Client: The target is a bacterial TrmH family RNA methyltransferase: MEIIVVLDNIRSGFNVGNILRTTEFLGIKKIIALGITPLPPHKEVIKTSLGAENNLEFERRYRLKSLIEELKKEKYKIIAIEQSKNSIPYYKFTKKFKKIALIVGNEIKGINKKHLQLCDYILEVPKKGKIKESLNVGIAFAIVLSHLVFHSKSS

The starting minibinder is: QLEALIEALEEEIEELSDLADEVEDSDDDDDGEDIAIIEEIGKLKFKALRVLVEIDEKQEEEKEKKKKKKKKQ

Predicted structure:
Amino acid sequence: MEIIVVLDNIRSGFNVGNILRTTEFLGIKKIIALGITPLPPHKEVIKTSLGAENNLEFERRYRLKSLIEELKKEKYKIIAIEQSKNSIPYYKFTKKFKKIALIVGNEIKGINKKHLQLCDYILEVPKKGKIKESLNVGIAFAIVLSHLVFHSKSS
Amino acid sequence: QLEALIEALEEEIEELSDLADEVEDSDDDDDGEDIAIIEEIGKLKFKALRVLVEIDEKQEEEKEKKKKKKKKQ
Repeated sequence: MEIIVVLDNIRSGFNVGNILRTTEFLGIKKIIALGITPLPPHKEVIKTSLGAENNLEFERRYRLKSLIEELKKEKYKIIAIEQSKNSIPYYKFTKKFKKIALIVGNEIKGINKKHLQLCDYILEVPKKGKIKESLNVGIAFAIVLSHLVFHSKSS
Repeated sequence: QLEALIEALEEEIEELSDLADEVEDSDDDDDGEDIAIIEEIGKLKFKALRVLVEIDEKQEEEKEKKKKKKKKQ
């Protein structure tokens, strides 16, 4: 199974660095960053990636629609992490695919609805708590990526 | 003021992205130069946006530090 991690306009270097560290730890190699998303050698990214960037491949893109269309032509299944009308709880997703592009979006705005409509699946981390409105994007990413990596092998 | 500039720049970037998508979806077989120009402009605007966001974040951090010092004393 091949996974590409797509960072859709993530603003925080700390969130990006944590995502990079999680990605490398789980054996995934490819990062595509869109737009404003900071990448190494950005100092806030490096502070939290802690060297993981040295074992990752980076590409910068600027238009998510164009990227999604290219990835679909290359037979990637497009999976977004988002809470929406059409999302399902991540733990209910048990399908196996050879090629996955996993999209995580802006901390405030999420992923634009027009782009979510192009995704094959939308996975959420269901809220069960009452205090916080949303989960940190890097933490949600870690939960979903870990599920995809380990449960795809167990079915 | 800075927040307004950030929002305006974000809107411009979205409009450029939409324009590039429309050009790419057209029947014109030789769209490559037009798309390349639009994308280069977008790259510059994203770089500027990154700078503005980081300035805004530093200003908010400085305001929080001043508030904490006043409460301590």

Consultant: Every structure and outcome here is a computed prediction, untested in the laboratory.

Client: What happens with Asp21→Pro and Asp25→Asn in the binder's first helix?

Consultant: The pair is predicted to be damaging. In the starting design, Asp21 forms a salt bridge with the target's Arg63, and Asp25 with its Lys65. The variant cannot be placed reliably, but both charges are gone, and proline probably disrupts the helix.

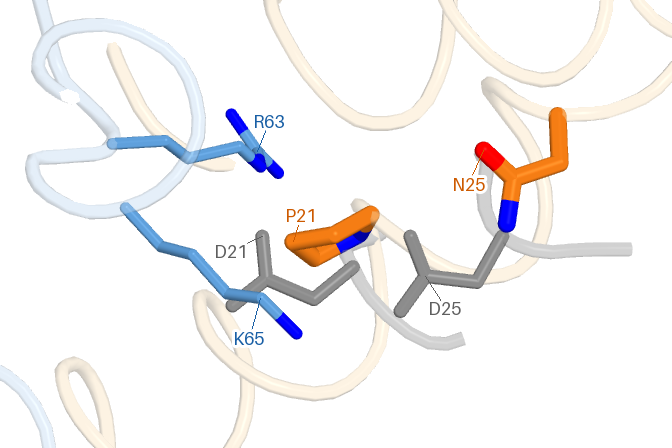
Asp21→Pro and Asp25→Asn beside Arg63 and Lys65, with old side chains gray, new ones orange and target residues blue. The close-ups each come from a single predicted structure, whose polar contacts are dashed; the discussion ignores those that don't recur across predictions.

Client: And Glu54→Asp, in the second helix?

Consultant: This is expected to be a stronger binder, and it becomes the current lead. Aspartate keeps the hydrogen bond to the target's His42 and also rests against that residue, suggesting that the shorter acid fits more snugly.

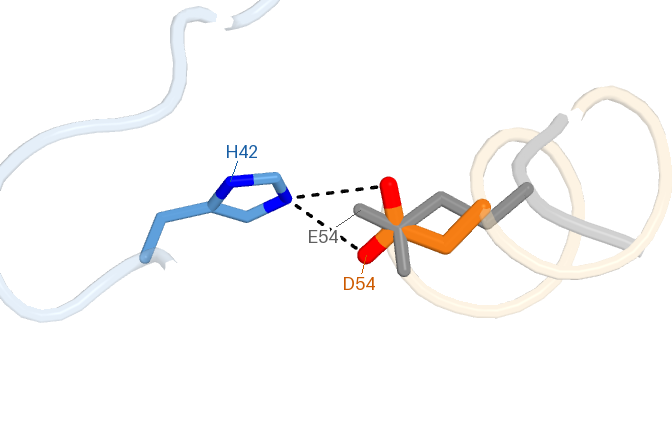
Glu54→Asp beside the target's His42.

Client: What about Ser17→Asp with Phe46→Asn?

Consultant: The modelled interaction gets much weaker, with no dependable binding geometry. Ser17 only grazes the target's Arg63, whereas Phe46 lies against its Gly35, Ile36 and Tyr62. Losing that aromatic ring is the likelier cause, though this design cannot separate the mutations.

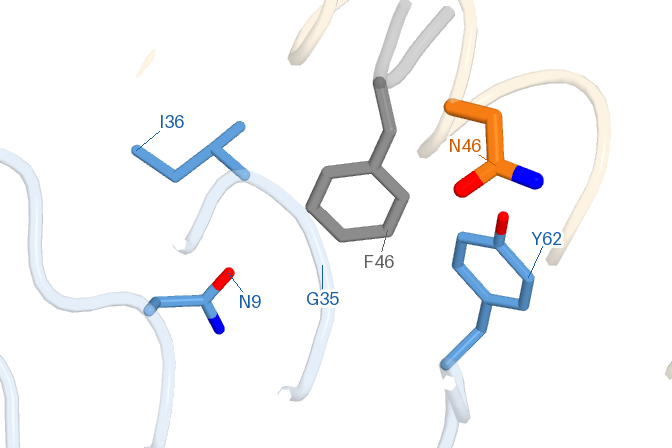
Phe46→Asn near the target's Asn9, Gly35, Ile36 and Tyr62.

Client: How do Lys43→Asn and Leu49→Val fare?

Consultant: They are predicted to diminish binding sharply. In the current lead, Lys43 leans on the target's Tyr62 and Leu49 on its Ile36. The new arrangement is uncertain, but shorter side chains may fall short of both.

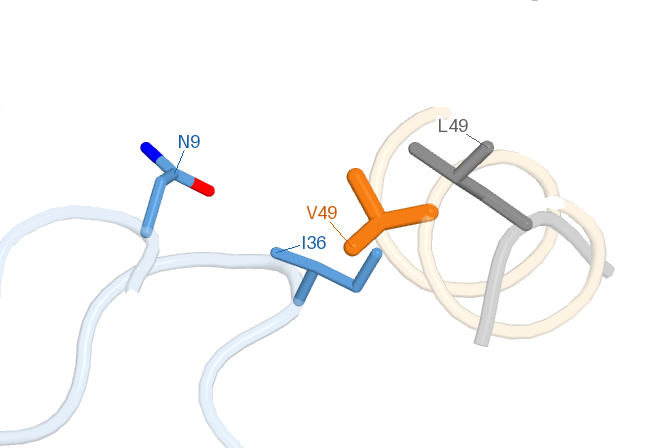
Leu49→Val, overlaid on the earlier pose, near the target's Asn9 and Ile36.

Client: What does Ile6→Arg do?

Consultant: It is predicted to be very damaging, leaving the binder's position unresolved. Ile6 only brushes the target's Arg11, so lost contact explains little. An arginine there might repel Arg11 or disturb the binder's own fold.

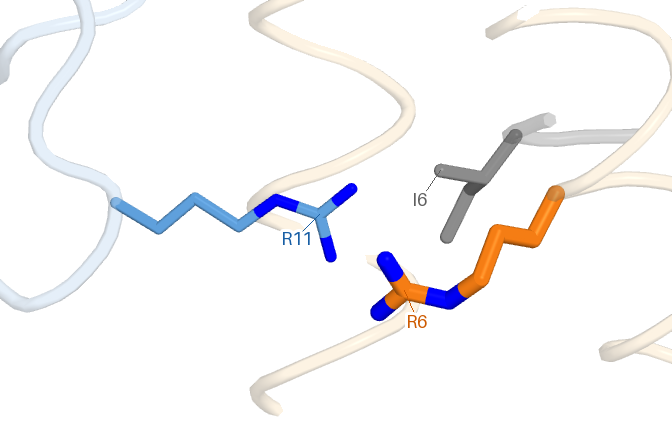
Ile6→Arg, overlaid on the earlier pose, near the target's Arg11.

Client: Suppose we take Asp18→Ser and Glu24→Thr.

Consultant: That design is predicted to bind worse. Asp18's salt bridge to the target's Lys114 fades to a marginal contact, and Glu24's bridge to its Arg63 becomes a hydrogen bond. Neutral side chains seem to hold this basic surface less well.

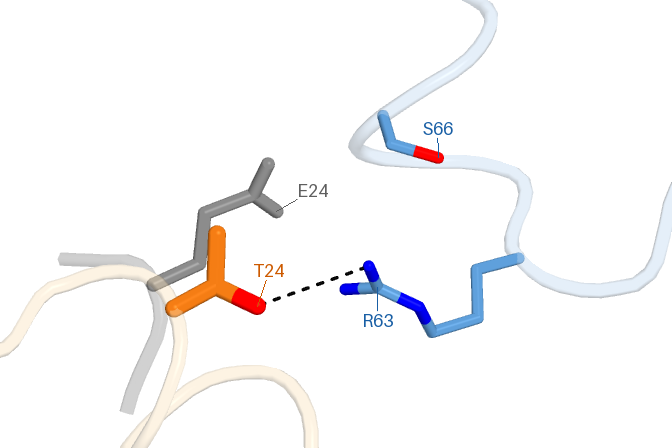
Glu24→Thr near the target's Arg63 and Ser66.

Client: And Ser17→Asp with Arg50→Met?

Consultant: Expect a far weaker binder, with no trustworthy placement. Arg50 hydrogen-bonds to the backbone of the target's Arg11 and Ile36 and lies against Ile36 and Pro38. Methionine cannot donate those bonds, a plausible cause, although position 17 changes too.

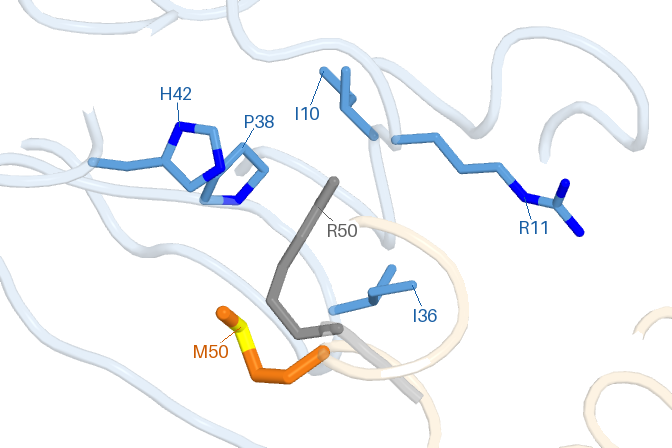
Arg50→Met, overlaid on the earlier pose, near the target's Ile10, Arg11, Ile36, Pro38 and His42.

Client: What comes of Glu24→Arg and Glu39→Asp?

Consultant: The modelled interaction weakens greatly. Both glutamates, one from each helix, form salt bridges with the target's Arg63. No clear pose emerges, but reversing the charge at 24 could turn attraction into repulsion.

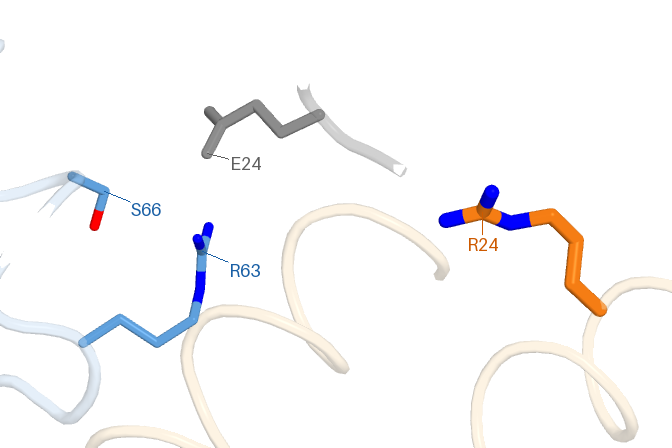
Glu24→Arg, overlaid on the earlier pose, near the target's Arg63 and Ser66.

Client: What about Phe46→Asn alone?

Consultant: By itself it is predicted to be severely damaging, and the binder has no well-defined placement. A small polar amide presumably cannot replace a ring covering the target's Gly35, Ile36 and Tyr62. This could account for the earlier loss alongside Ser17→Asp.

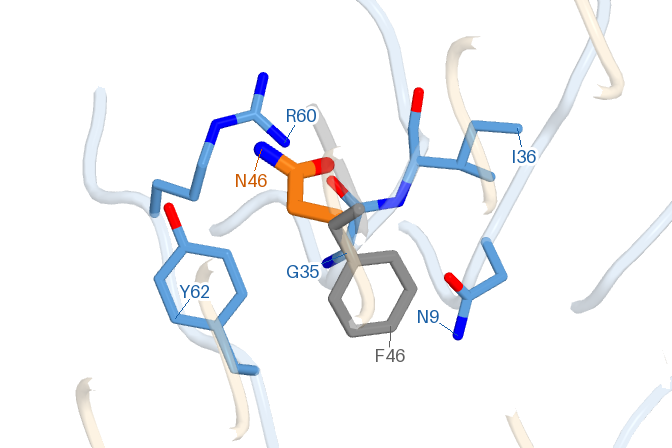
Phe46→Asn, overlaid on the earlier pose, near the target's Asn9, Gly35, Ile36, Arg60 and Tyr62.

Client: How about Ala20→Ile, Asp25→Trp and Glu57→Leu?

Consultant: Together they are predicted to bind far worse. Ala20 sits against the target's Arg63, Asp25 pairs with Lys65, and Glu57 skims Arg11 and Ser12. Hydrophobic replacements may suit these polar surroundings poorly, but the pose is unreliable and no mutation can be singled out.

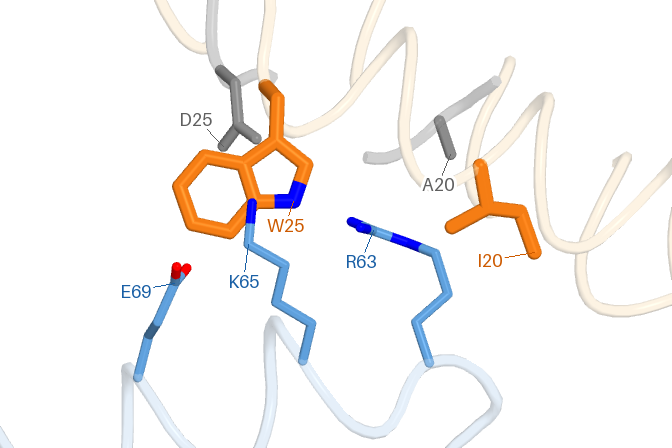
Asp25→Trp and Ala20→Ile, overlaid on the earlier pose, near the target's Arg63, Lys65 and Glu69.

Client: And Asp18→Gln with Glu39→Asp?

Consultant: These are predicted to be tolerated, with about equal binding, so the current lead stays. Gln18 gives up the salt bridge to the target's Lys114, while Asp39 keeps the one to Arg63. That points toward position 24 in the earlier losses involving 18 and 39.

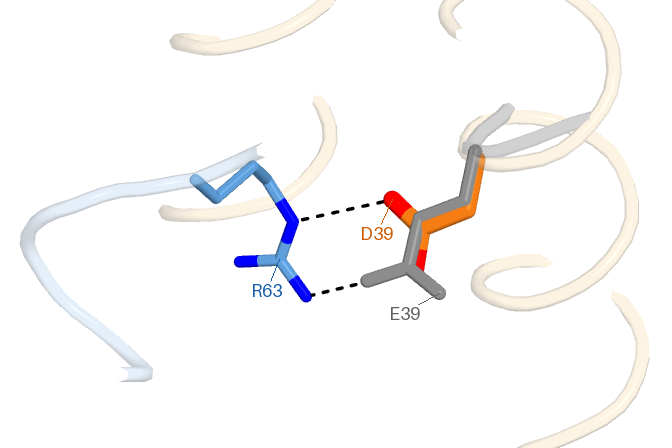
Glu39→Asp beside the target's Arg63.

Client: What do Arg50→Leu, Asp54→Thr and Glu57→Val give?

Consultant: Predicted binding drops steeply, and the docking is uncertain. Leucine cannot make Arg50's bonds to the target's backbone, threonine replaces the acid at its His42, and valine removes a charge near its Arg11. Any of these could contribute.

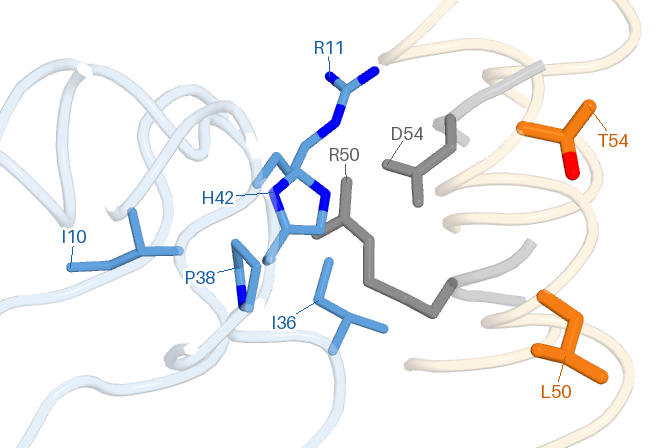
Arg50→Leu and Asp54→Thr near the target's Ile10, Arg11, Ile36, Pro38 and His42.

Client: What about Ser17→Asp with Gly42→Leu?

Consultant: This pair is predicted to boost binding, and joins Asp54 in the current lead. Asp17 gains a salt bridge to the target's Lys114, as does Asp21. Leu42 nestles against the target's Arg63, where glycine made no steady contact, and may also stabilize the helix. The credit cannot be divided, but Asp17 now seems an unlikely cause of the earlier losses.

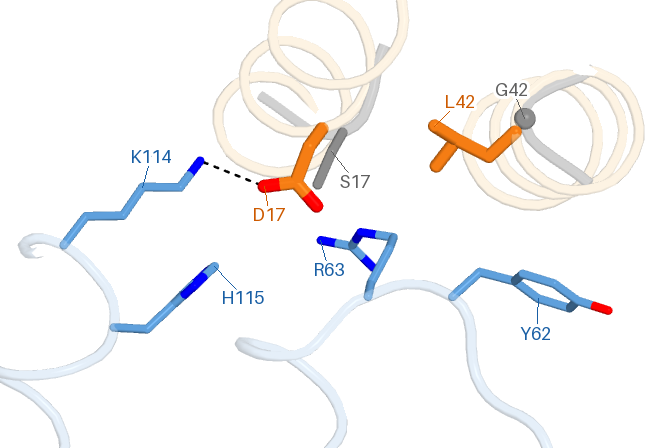
Ser17→Asp and Gly42→Leu near the target's Tyr62, Arg63, Lys114 and His115.

Client: And Ile6→Val, Asp25→Tyr and Ile35→Phe?

Consultant: That is expected to be a much weaker binder, without a convincing pose. Tyrosine cannot form Asp25's salt bridge with the target's Lys65. The isoleucines hardly reach its Arg11 and Arg63, so their contacts explain little.

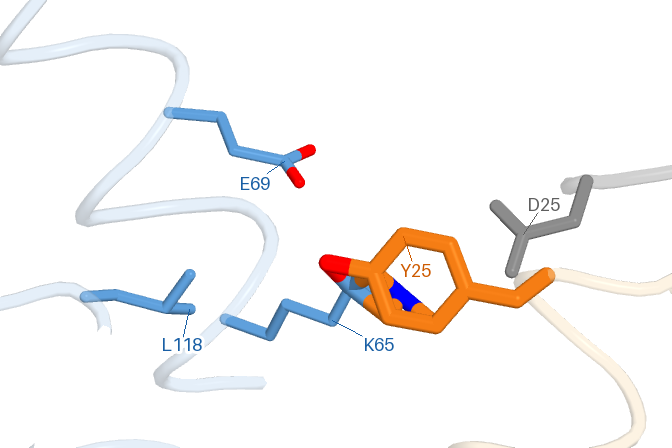
Asp25→Tyr near the target's Lys65, Glu69 and Leu118.

Client: How do Glu11→Ala, Phe46→Asn and Arg50→Met turn out?

Consultant: The modelled interaction gets far weaker. The binder's position 11 makes no steady contact either way. Asn46 loses the target's Ile36, while Met50 loses the backbone hydrogen bonds and Pro38. Val53 also leaves Ile36, and Asp54's bond to His42 breaks, suggesting that the second helix loosens its grip.

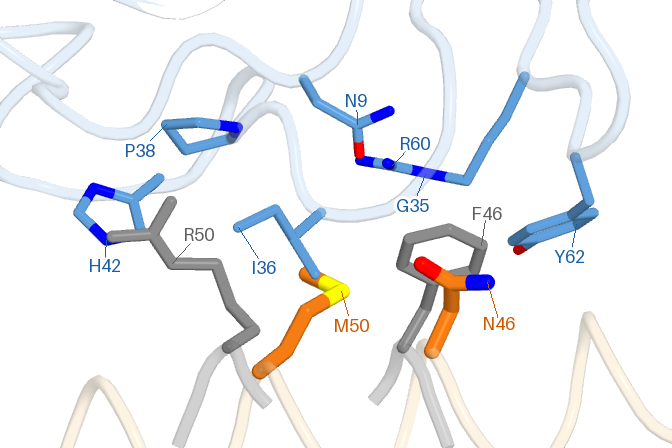
Arg50→Met and Phe46→Asn near the target's Asn9, Gly35, Ile36, Pro38, His42, Arg60 and Tyr62.

Client: What about Ala20→Tyr and Glu61→Arg?

Consultant: They are predicted to be tolerated, leaving the current lead in place. Tyr20 still rests on the target's Arg63, and Arg61 replaces a like-charge encounter with its Glu44 by a salt bridge. Asp17 and Asp21 gain bridges while Glu24 and Asp25 lose theirs, so the changes may cancel.

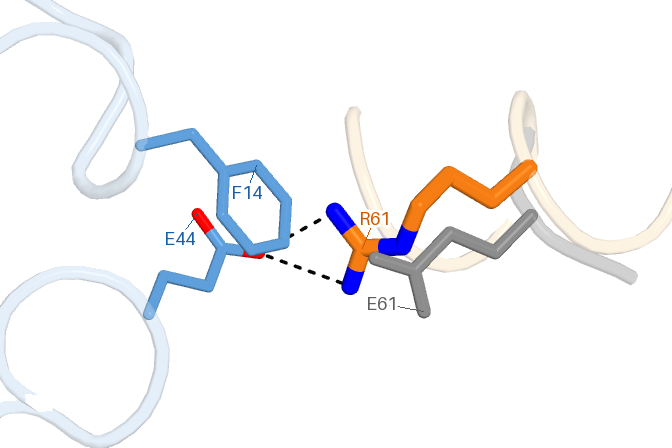
Glu61→Arg near the target's Phe14 and Glu44.

Client: And Glu3→Arg, Glu57→Asp and Lys67→Gly?

Consultant: The combination is predicted to be advantageous and becomes the current lead. Where Glu57 only skimmed the target, Asp57 forms a salt bridge with its Arg11, despite lying near the like-charged Glu44. Positions 3 and 67 make no steady contact before or after, so the bridge is a plausible explanation, though it is not isolated.

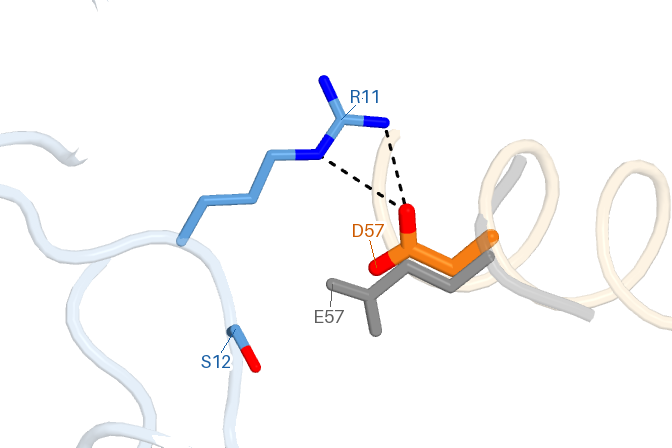
Glu57→Asp near the target's Arg11 and Ser12.

Client: Which design is best overall?

Consultant: That one, which is predicted to bind far better than the start. It carries Glu3→Arg, Ser17→Asp, Gly42→Leu, Glu54→Asp, Glu57→Asp and Lys67→Gly: QLRALIEALEEEIEELDDLADEVEDSDDDDDGEDIAIIEEILKLKFKALRVLVDIDDKQEEEKEKKGKKKKKQ

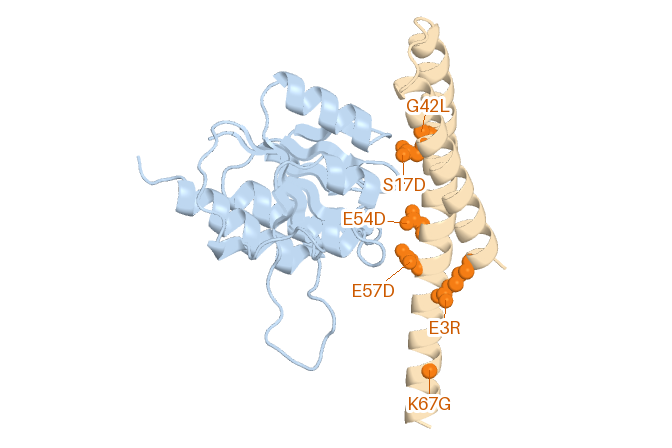
The final complex, with the target pale blue, the binder pale orange and side chains that differ from the start as orange spheres.

Client: So what does this target want from a binder?

Consultant: The predictions favor a hydrophobic patch flanked by acids. On the binder's second helix, Phe46 covers the target's Gly35, Ile36 and Tyr62, supported by Lys43, Leu49 and Val53, while Arg50 bonds to the target's backbone. Phe46 has the most direct evidence.

Around them, the models favor aspartate at 54 for the target's His42, acids at 56 and 57 for Arg11, and acids at 10, 17, 21, 24, 25 and 39 for Lys109, Lys114, Arg63 and Lys65. Leucine at 42 adds contact with Arg63. Positions 18, 20 and 61 appear more forgiving.

The predictions argue against asparagine at 46 and arginine at 6. Less certainly, since these mutations come in combinations, they disfavor replacing Arg50, shortening 43 and 49, putting proline in the first helix, or removing the negative charge at 24 or 25.